Q: What are the two sequences?

A: The target is a CBS domain-containing protein from Thermodesulfobacteriota: MKAKDIMVTDVPSITTKTTVAEAVRIMKSNFGDESFLNAAPGLIVVNERGGLAGILTPLSIITAIMDGAPEGKSDPAFFGSLCDRIKDLPISVIMEHQPISVTQDASVSDVARLFLTHRFQRVPVVDGKKVVGIIYRSRLLFAISQSLQVAP

The starting design is an 84-residue minibinder: GPPEEEEDEEELRRLIEELRRLRREIARLAEDGDPAVYERFDEAIRIARRAKRVDEDALEYLAYIMLDVIEVLFDNEKFRRAAQ

Computed backbone of the complex, before any changes:
Amino acid sequence: MKAKDIMVTDVPSITTKTTVAEAVRIMKSNFGDESFLNAAPGLIVVNERGGLAGILTPLSIITAIMDGAPEGKSDPAFFGSLCDRIKDLPISVIMEHQPISVTQDASVSDVARLFLTHRFQRVPVVDGKKVVGIIYRSRLLFAISQSLQVAP
Amino acid sequence: GPPEEEEDEEELRRLIEELRRLRREIARLAEDGDPAVYERFDEAIRIARRAKRVDEDALEYLAYIMLDVIEVLFDNEKFRRAAQ
């Protein structure tokens, strides 16, 4: 069993020029309810040629806000200014750069090792530099579970 | 299951429920243009930090709630008018 056998090919993606506010809207639109198998609300970031540029997660966005908002800052003008600065940033400023990816031919055991070693929720699947799919941790565990339930 | 996982699951459930309550309160305060919304947002951030310490994988469920909170703050003309 290989990465291509368990990957999802309809990959939610955005570009490096997408703003943080637009990315939030896209995340909510694509992952608004917690779908069982595809419930990881992160977006693959692609360049203009469809090449993998990064990963943006809700945690990326929350972290950017938390880093700009020291504890005890409840002044409305401060938070209004902070939100205005962050919402209009291109997501390339806050995204994870150079994410680990796998090829379509990677074995499921090698993919599982990556998920365990790095505690990934999702891993891009590439063909050369081009994104061709994504593996969600829940989909990986489900596929492994199904293969183990085959009785002799 | 292991008792450790049951305690972590129970604590995460409590944190998620508390964050859902804050989401509703933040939405109400935002509707009213009430600057107390920023204290509630700071409180929501503290809950997210606590949940991350319990189980980093659960952040995905908190993330859905947090995105609602963040979107409210990003798109709130009422706060900007009240703050000026």
């Amino acid at each position: 069993m290989k990465a291509k056998d368990i990957m999802v090919t309809d990959v939610p993606s955005i570009t490096t020029k997408t703003t943080v506010a637009e990315a939030v809207r896209i995340m909510k639109s694509n992952f608004g309810d917690e779908s069982f198998l595809n419930a990881a609300p992160g977006l693959i970031v692609v360049n203009e040629r469809g090449g993998l540029a990064g990963i943006l997660t809700p945690l990326s966005i929350i972290t950017a806000i938390m880093d700009g908002a020291p504890e005890g800052k409840s002044d409305p003008a401060f938070f209004g200014s902070l939100c205005d600065r962050i919402k209009d940033l291109p997501i390339s400023v806050i995204m994870e750069h150079q994410p680990i990816s796998v090829t379509q031919d990677a074995s499921v055991s090698d993919v599982a090792r990556l998920f365990l070693t790095h505690r990934f929720q999702r891993v891009p699947v590439v063909d050369g530099k081009k994104v061709v799919g994504i593996i969600y941790r829940s989909r990986l565990l489900f596929a492994i579970s199904q293969s183990l339930q085959v009785a002799p | 299951g292991p008792p450790e996982e049951e305690e972590d699951e129970e604590e995460l459930r409590r944190l998620i429920e508390e964050l859902r309550r804050l989401r509703r309160e933040i939405a109400r305060l935002a509707e009213d243009g009430d600057p107390a919304v920023y204290e509630r947002f700071d409180e929501a951030i503290r809950i997210a930090r606590r949940a991350k310490r319990v189980d980093e994988d659960a952040l995905e469920y908190l993330a859905y709630i947090m995105l609602d909170v963040i979107e409210v703050l990003f798109d709130n003309e009422k706060f900007r008018r009240a703050a000026q």

Q: Where do they meet?

A: The binder's second and third helices cover a largely helical target surface. Its hydrophobic residues include Val24, Met27, Pro58, Ile62, Ile65, Met66, Pro76 and Phe79, with charged Arg25, Lys28, Asp84 and Lys87 nearby. All structures and binding effects here are computed predictions rather than laboratory measurements. Each trial mutates the binder and is compared with the baseline, the best design so far.

Q: What does Tyr38Asp/Glu56Pro do to affinity?

A: It lowers predicted affinity. In helix 2, Tyr38 rests on target Pro76 and Phe79, while aspartate keeps only Pro76. Loop position 56 makes no lasting contact either way. A charge probably suits this nonpolar patch poorly, though proline could also strain the loop.

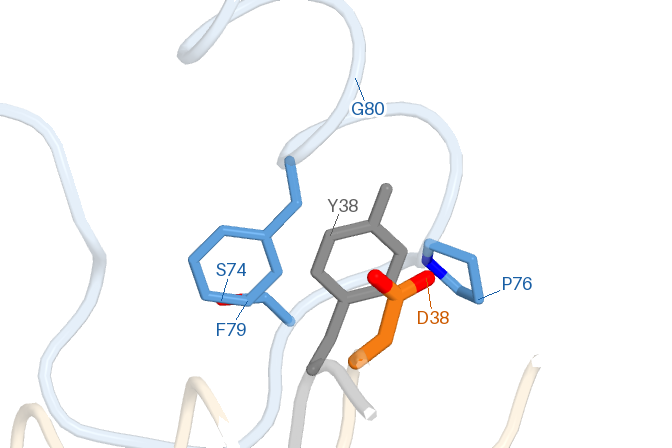
Tyr38Asp near target Pro76 and Phe79, with the old side chain gray, the new one orange and target residues blue. Throughout, dashed lines are the polar contacts of just the one model drawn; the text follows the consensus of the predictions, so the two can differ.

Q: Can Phe74Arg out-bind the baseline?

A: No, it is predicted to fall far short. Phe74, in helix 3, nestles among target Val20, Ala21, Val24, Cys83 and Lys87. Arginine retains only Cys83 and brings its positive charge near target Arg25, and the pose shifts. This pocket appears to need a hydrophobic occupant.

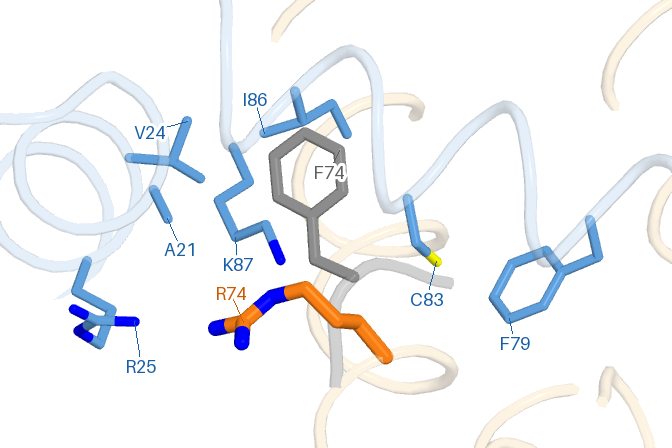
Phe74Arg with target Ala21, Val24, Arg25, Cys83 and Lys87.

Q: How does Asp68Tyr/Ile70Thr affect the bound state?

A: The modelled complex is destabilised. In helix 3, tyrosine still touches target Lys28 but gives up Asp68's salt bridge to it. Threonine still meets target Ile65, with a smaller, more polar side chain. Either change could be responsible.

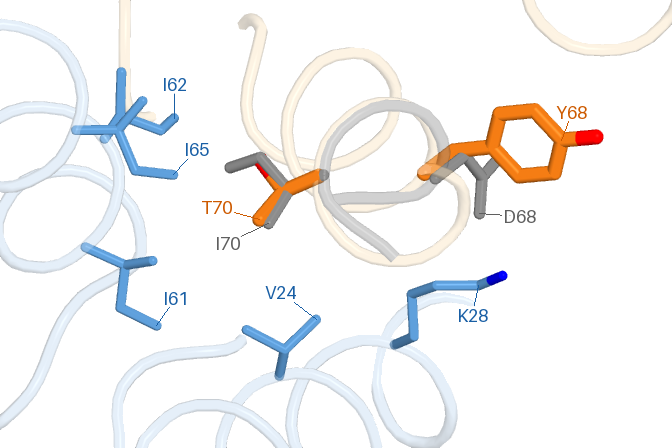
Asp68Tyr and Ile70Thr with target Lys28 and Ile65.

Q: Is Asp42Leu worth pursuing?

A: Not for binding, which is predicted to stay about the same. Asp42, in helix 2, only grazes target Gly72. Leucine reaches target Ser74 and Phe79, while binder Tyr64 loses target Pro41. The added contact brings no net benefit, and Asp42 stays.

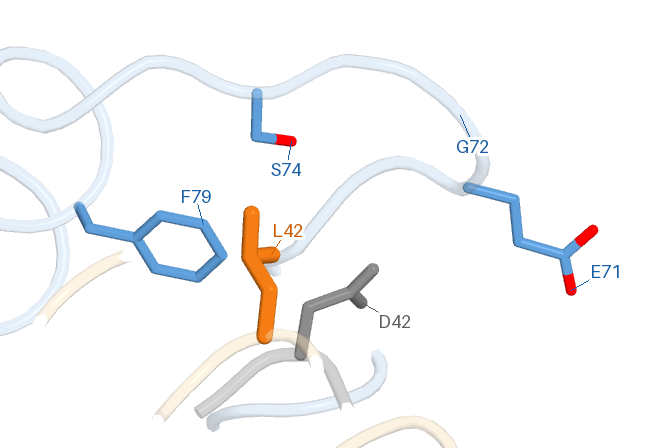
Asp42Leu with target Gly72, Ser74 and Phe79.

Q: Might Tyr64Lys/Phe74Tyr be expected to bind more poorly?

A: Yes, much poorer binding is expected. Tyr64, in helix 3, originally hydrogen-bonds to the backbone of target Phe31 and Ala39, and Phe74 fills its pocket. The variant cannot be placed reliably, so its contacts offer no explanation. Burying a hydroxyl at 74 may be costly, but the lysine could also be responsible.

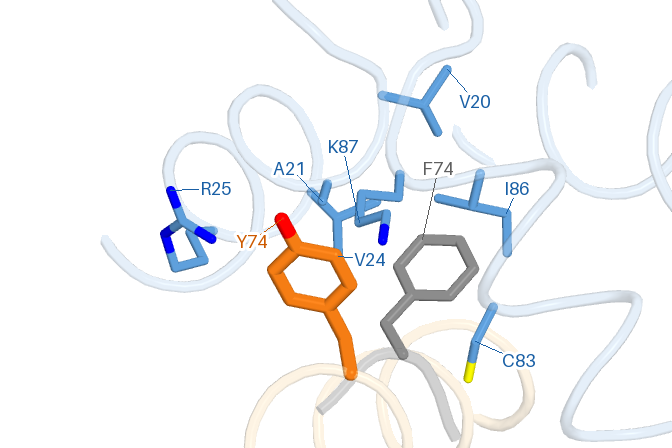
Phe74Tyr with target Val20, Ala21, Val24 and Cys83.

Q: Which way does binding move with Arg46Glu/Tyr64Asn?

A: Upward: predicted binding improves, and this becomes the baseline. Asparagine trades Tyr64's packing and hydrogen bonds for a hydrogen bond to the backbone of target Asp33. In helix 2, Arg46 has no stable partner, and glutamate lands near the like charge of target Glu71. These contacts don't explain the gain, but Tyr64 is evidently replaceable.

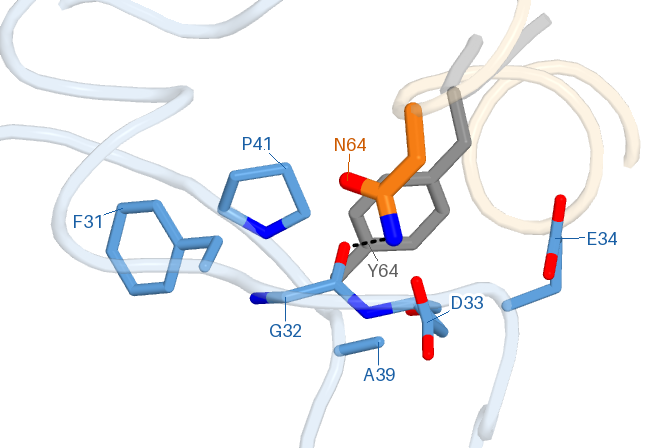
Tyr64Asn with target Phe31, Asp33, Glu34 and Ala39.

Q: What does Tyr38Asp/Glu56Pro do on this new baseline?

A: Predicted affinity drops again. Aspartate keeps target Pro76 and adds a backbone hydrogen bond to target Ala77, but loses Phe79. Position 56 still has no steady partner. The new polar contact apparently cannot offset the pair's cost.

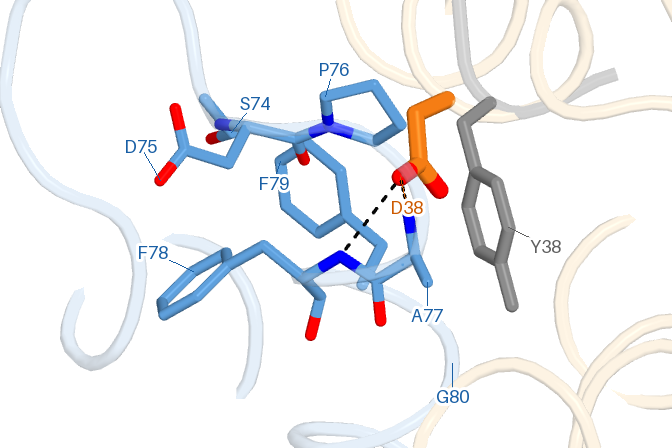
Tyr38Asp with target Pro76, Ala77 and Phe79.

Q: Can Tyr38Leu/Asp75Tyr beat the baseline?

A: Yes, in the prediction it can, and both mutations carry forward. Leucine keeps target Pro76, though not Phe79. In helix 3, previously unengaged position 75 now lies against target Ala21 and Arg25 and hydrogen-bonds to Ala21's backbone. Binder Glu71 also gains a salt bridge to Arg25. Tyrosine plausibly extends the interface, though its share isn't isolated.

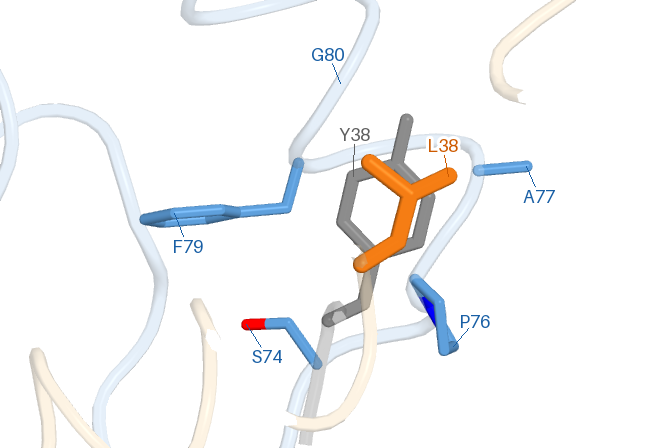
Tyr38Leu with target Pro76, Phe79 and Gly80.

Q: How would you characterise the impact of Arg53Leu/Asp57Ser?

A: The bound state is strongly destabilised in the model. Arg53, in helix 2, brushes target Glu71, and loop residue Asp57 forms a salt bridge with target Arg119. Neither replacement holds a contact. Lost charge pairing is a likely cause, but the effects can't be separated.

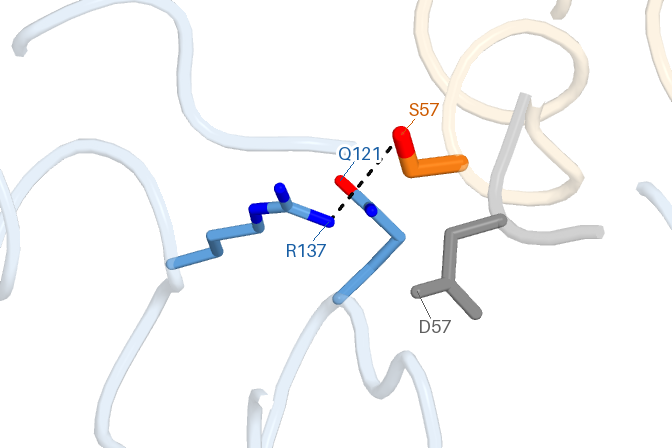
Asp57Ser with target Gln121 and Arg137, the old binder overlaid on the new pose.

Q: Is Asp42Gly worth pursuing for binding?

A: Yes, it is predicted to bind better and becomes the baseline. Aspartate skims target Lys73, Ser74 and Phe79, and glycine skims only Phe79. Meanwhile binder Leu38 gains target Gly80, and binder Ile45 gains target Ala69. Removing the side chain may let helix 2 settle closer, despite glycine's usual cost to a helix.

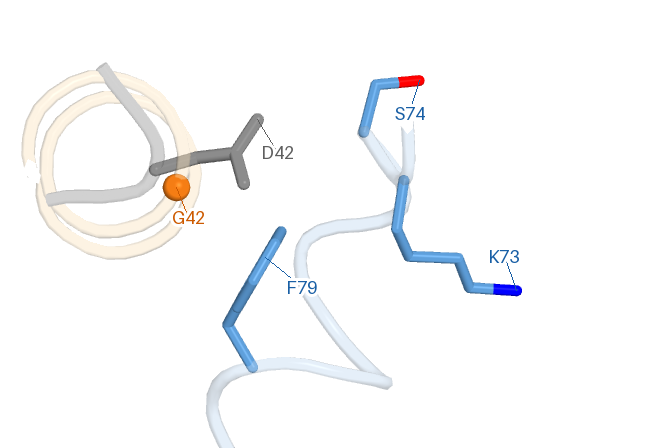
Asp42Gly with target Lys73, Ser74 and Phe79.

Q: Should Phe41Ile/Glu60Asp be expected to bind more poorly?

A: Yes, poorer binding is expected. Phe41, in helix 2, spans target Ile65, Phe79 and Cys83, and isoleucine holds none of them. In helix 3, shortening Glu60 loosens its contact with target Leu59. The missing ring seems the larger loss, though it isn't tested alone.

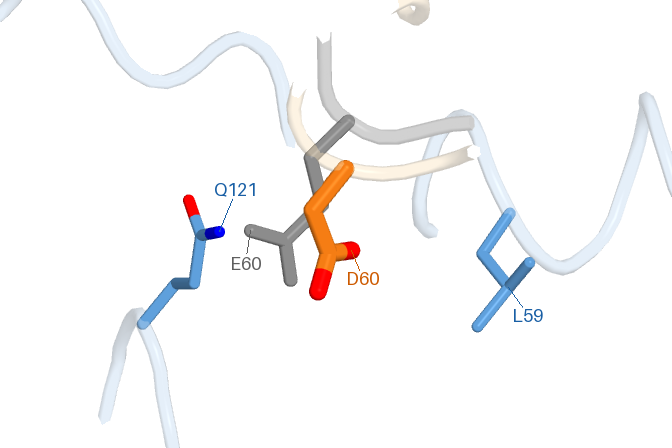
Glu60Asp with target Leu59 and Gln121.

Q: In which direction does Glu71Arg/Arg80Gln move binding?

A: Downward, by prediction. Binder Glu71, in helix 3, forms salt bridges with target Arg25 and Lys28. Arginine still touches target Val24 and Lys28 but cannot pair with positive residues. In helix 4, glutamine drops Arg80's salt bridge to target Asp84. Both mutations remove complementary charges.

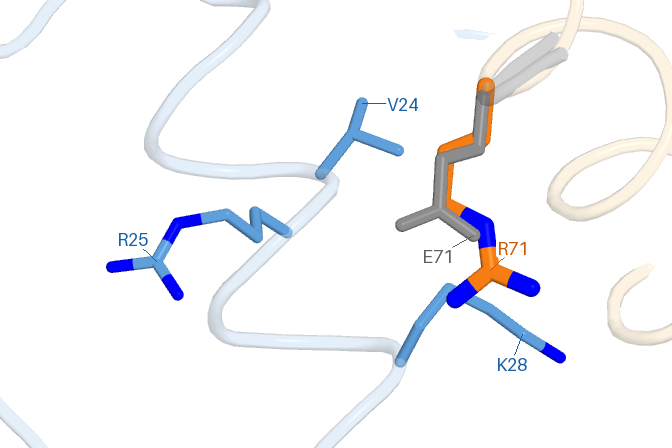
Glu71Arg with target Val24, Arg25 and Lys28.

Q: What does Leu67Gln do to affinity?

A: It lowers predicted affinity sharply. Leu67, midway along helix 3, fits among target Val24, Met27, Lys28 and Pro58, whereas glutamine keeps only Met27. A polar amide probably pays to shed water here without finding a partner in return.

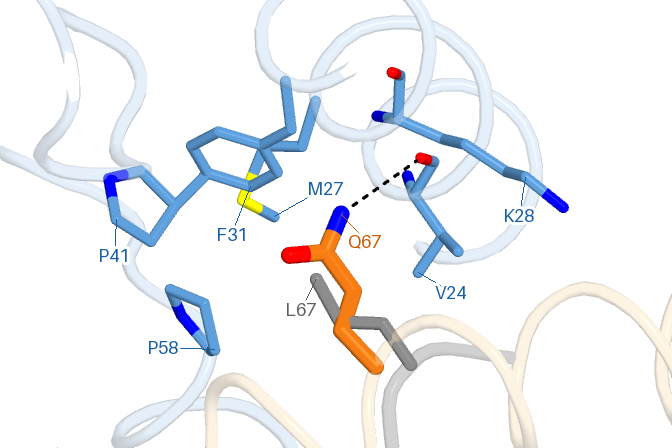
Leu67Gln with target Val24, Met27, Lys28 and Pro58.

Q: Can Gly42Leu out-bind the baseline?

A: No, the prediction has it falling short. Where glycine hardly meets target Phe79, leucine presses on Ser74, Pro76 and Phe79, but binder Ile45 loses target Ala69. Leucine ties with aspartate and both trail glycine, suggesting that a side chain here props the helix away.

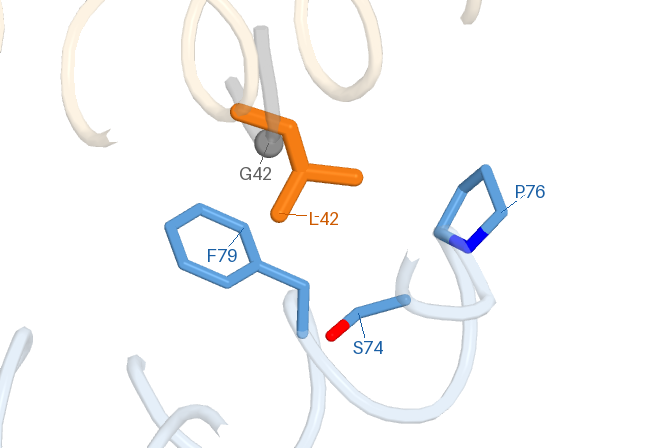
Gly42Leu with target Ser74, Pro76 and Phe79.

Q: What is the impact of Arg49Ile on the bound state?

A: The computed complex is greatly destabilised. Arg49, in helix 2, hydrogen-bonds to the backbone of target Met66 and Ala69 and lies along target Met66 and Glu71. Isoleucine keeps only the Met66 packing. Arginine's reach and hydrogen-bond donors seem to matter more than hydrophobicity here.

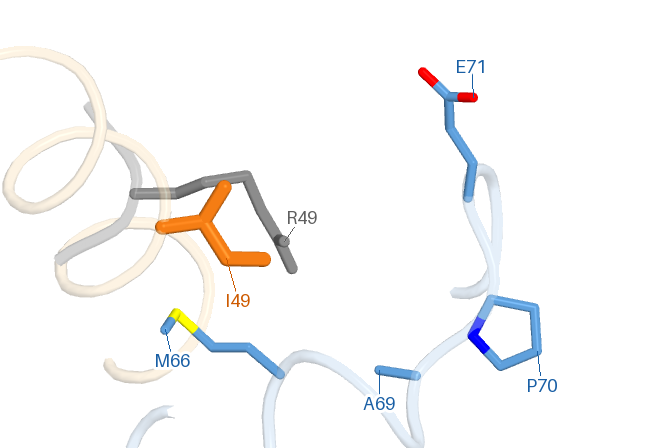
Arg49Ile with target Met66, Ala69 and Glu71.

Q: Is Leu59Trp worth pursuing?

A: No, it is predicted to bind worse. Binder Leu59, early in helix 3, touches target Leu59, Ile62 and Met66. Tryptophan retains only target Leu59, so its broad, rigid ring probably fits this patch less well.

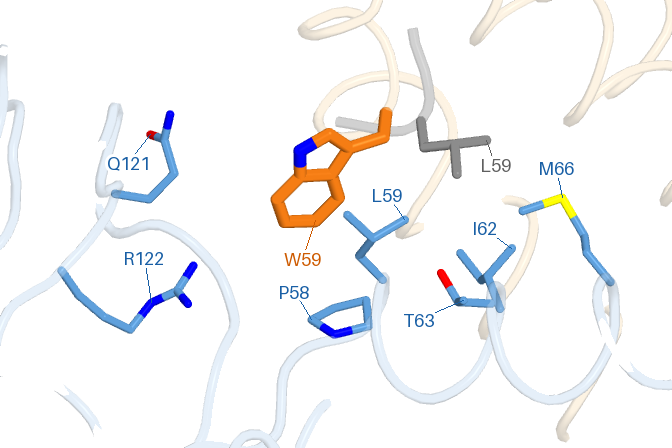
Leu59Trp with target Leu59, Ile62 and Met66.

Q: Might Arg53Ile/Glu71Arg bind more poorly?

A: Yes, weaker binding is expected. In this baseline, binder Arg53 forms a salt bridge with target Glu71, which isoleucine cannot make. Reversing the charge of the binder's own Glu71 again removes its bridges to target Arg25 and Lys28. Either loss could account for the decline.

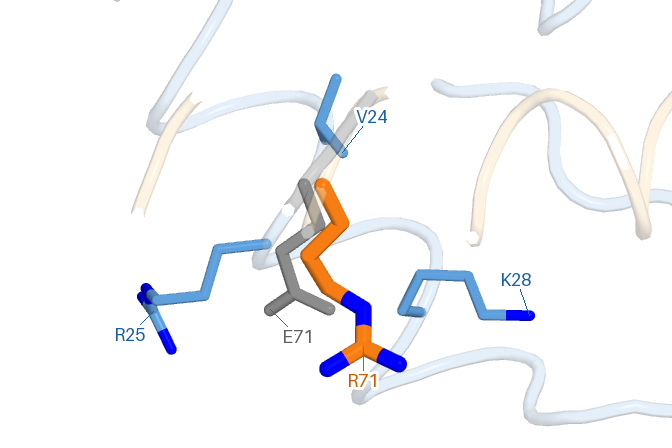
Glu71Arg beside target Val24, Arg25 and Lys28.

Q: Which way does binding go with Phe41Ile/Leu67Ala?

A: Steeply downward in the prediction. Isoleucine again loses Phe41's hold on target Ile65, Phe79 and Cys83. Alanine keeps target Lys28 but cannot reach Val24, Met27 or Pro58. Hydrophobic packing thins on both helices, which likely explains the size of the drop.

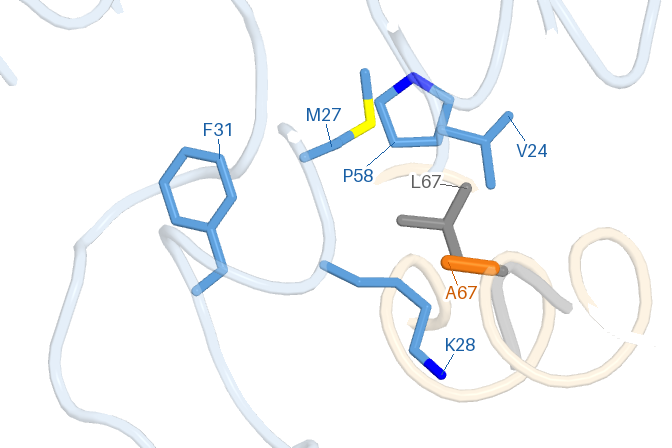
Leu67Ala with target Val24, Met27, Lys28 and Pro58.

Q: What does Ile45Asn/Gln84His do to affinity?

A: It reduces predicted affinity. Ile45, in helix 2, contacts target Ile65, Met66, Ala69 and Phe79, and polar asparagine keeps only Met66. At the binder's tail, histidine loses Gln84's faint contact with target Asp84. Position 45 is the likelier cause.

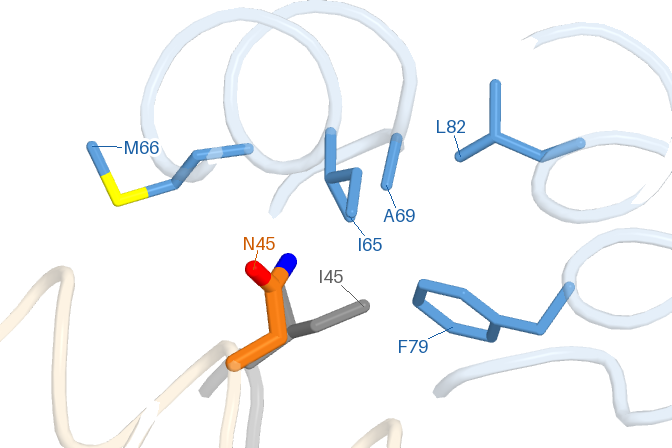
Ile45Asn with target Ile65, Met66, Ala69 and Phe79.

Q: Which design comes out best?

A: The one carrying Tyr38Leu/Asp42Gly/Arg46Glu/Tyr64Asn/Asp75Tyr. It is predicted to bind far better than the start, with a confidently modelled interface: GPPEEEEDEEELRRLIEELRRLRREIARLAEDGDPAVLERFGEAIEIARRAKRVDEDALEYLANIMLDVIEVLFYNEKFRRAAQ

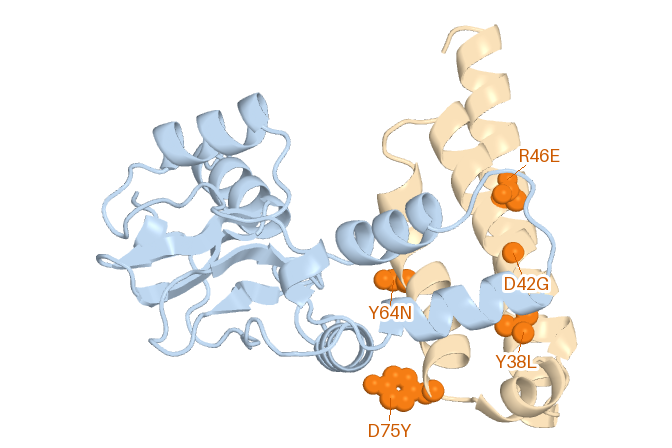
The final complex, with the target pale blue, the binder pale orange and side chains that differ from the start as orange spheres.

Q: What does this target want from a binder?

A: The predictions favor well-fitted hydrophobic side chains ringed by polar partners. Single mutations give the clearest evidence: binder Phe74 for the pocket by target Val20 and Cys83, Leu67 against target Val24 and Met27, Leu59 against target Ile62, and Arg49 for the backbone of target Met66 and Ala69. At binder position 42, glycine does best.

Paired mutations give less certain support to binder Phe41 and Ile45 over target Ile65 and Phe79, Leu38 on target Pro76, and Tyr75 beside target Ala21. They also favor keeping binder Asp68 and Glu71 opposite the target's Lys28 and Arg25 patch, Arg53 opposite target Glu71, Arg80 opposite target Asp84, and Asp57 in the binder's loop.

The changes to avoid are polar or undersized residues in the hydrophobic patches, positive charge facing target Arg25, and added bulk at binder positions 42 and 59.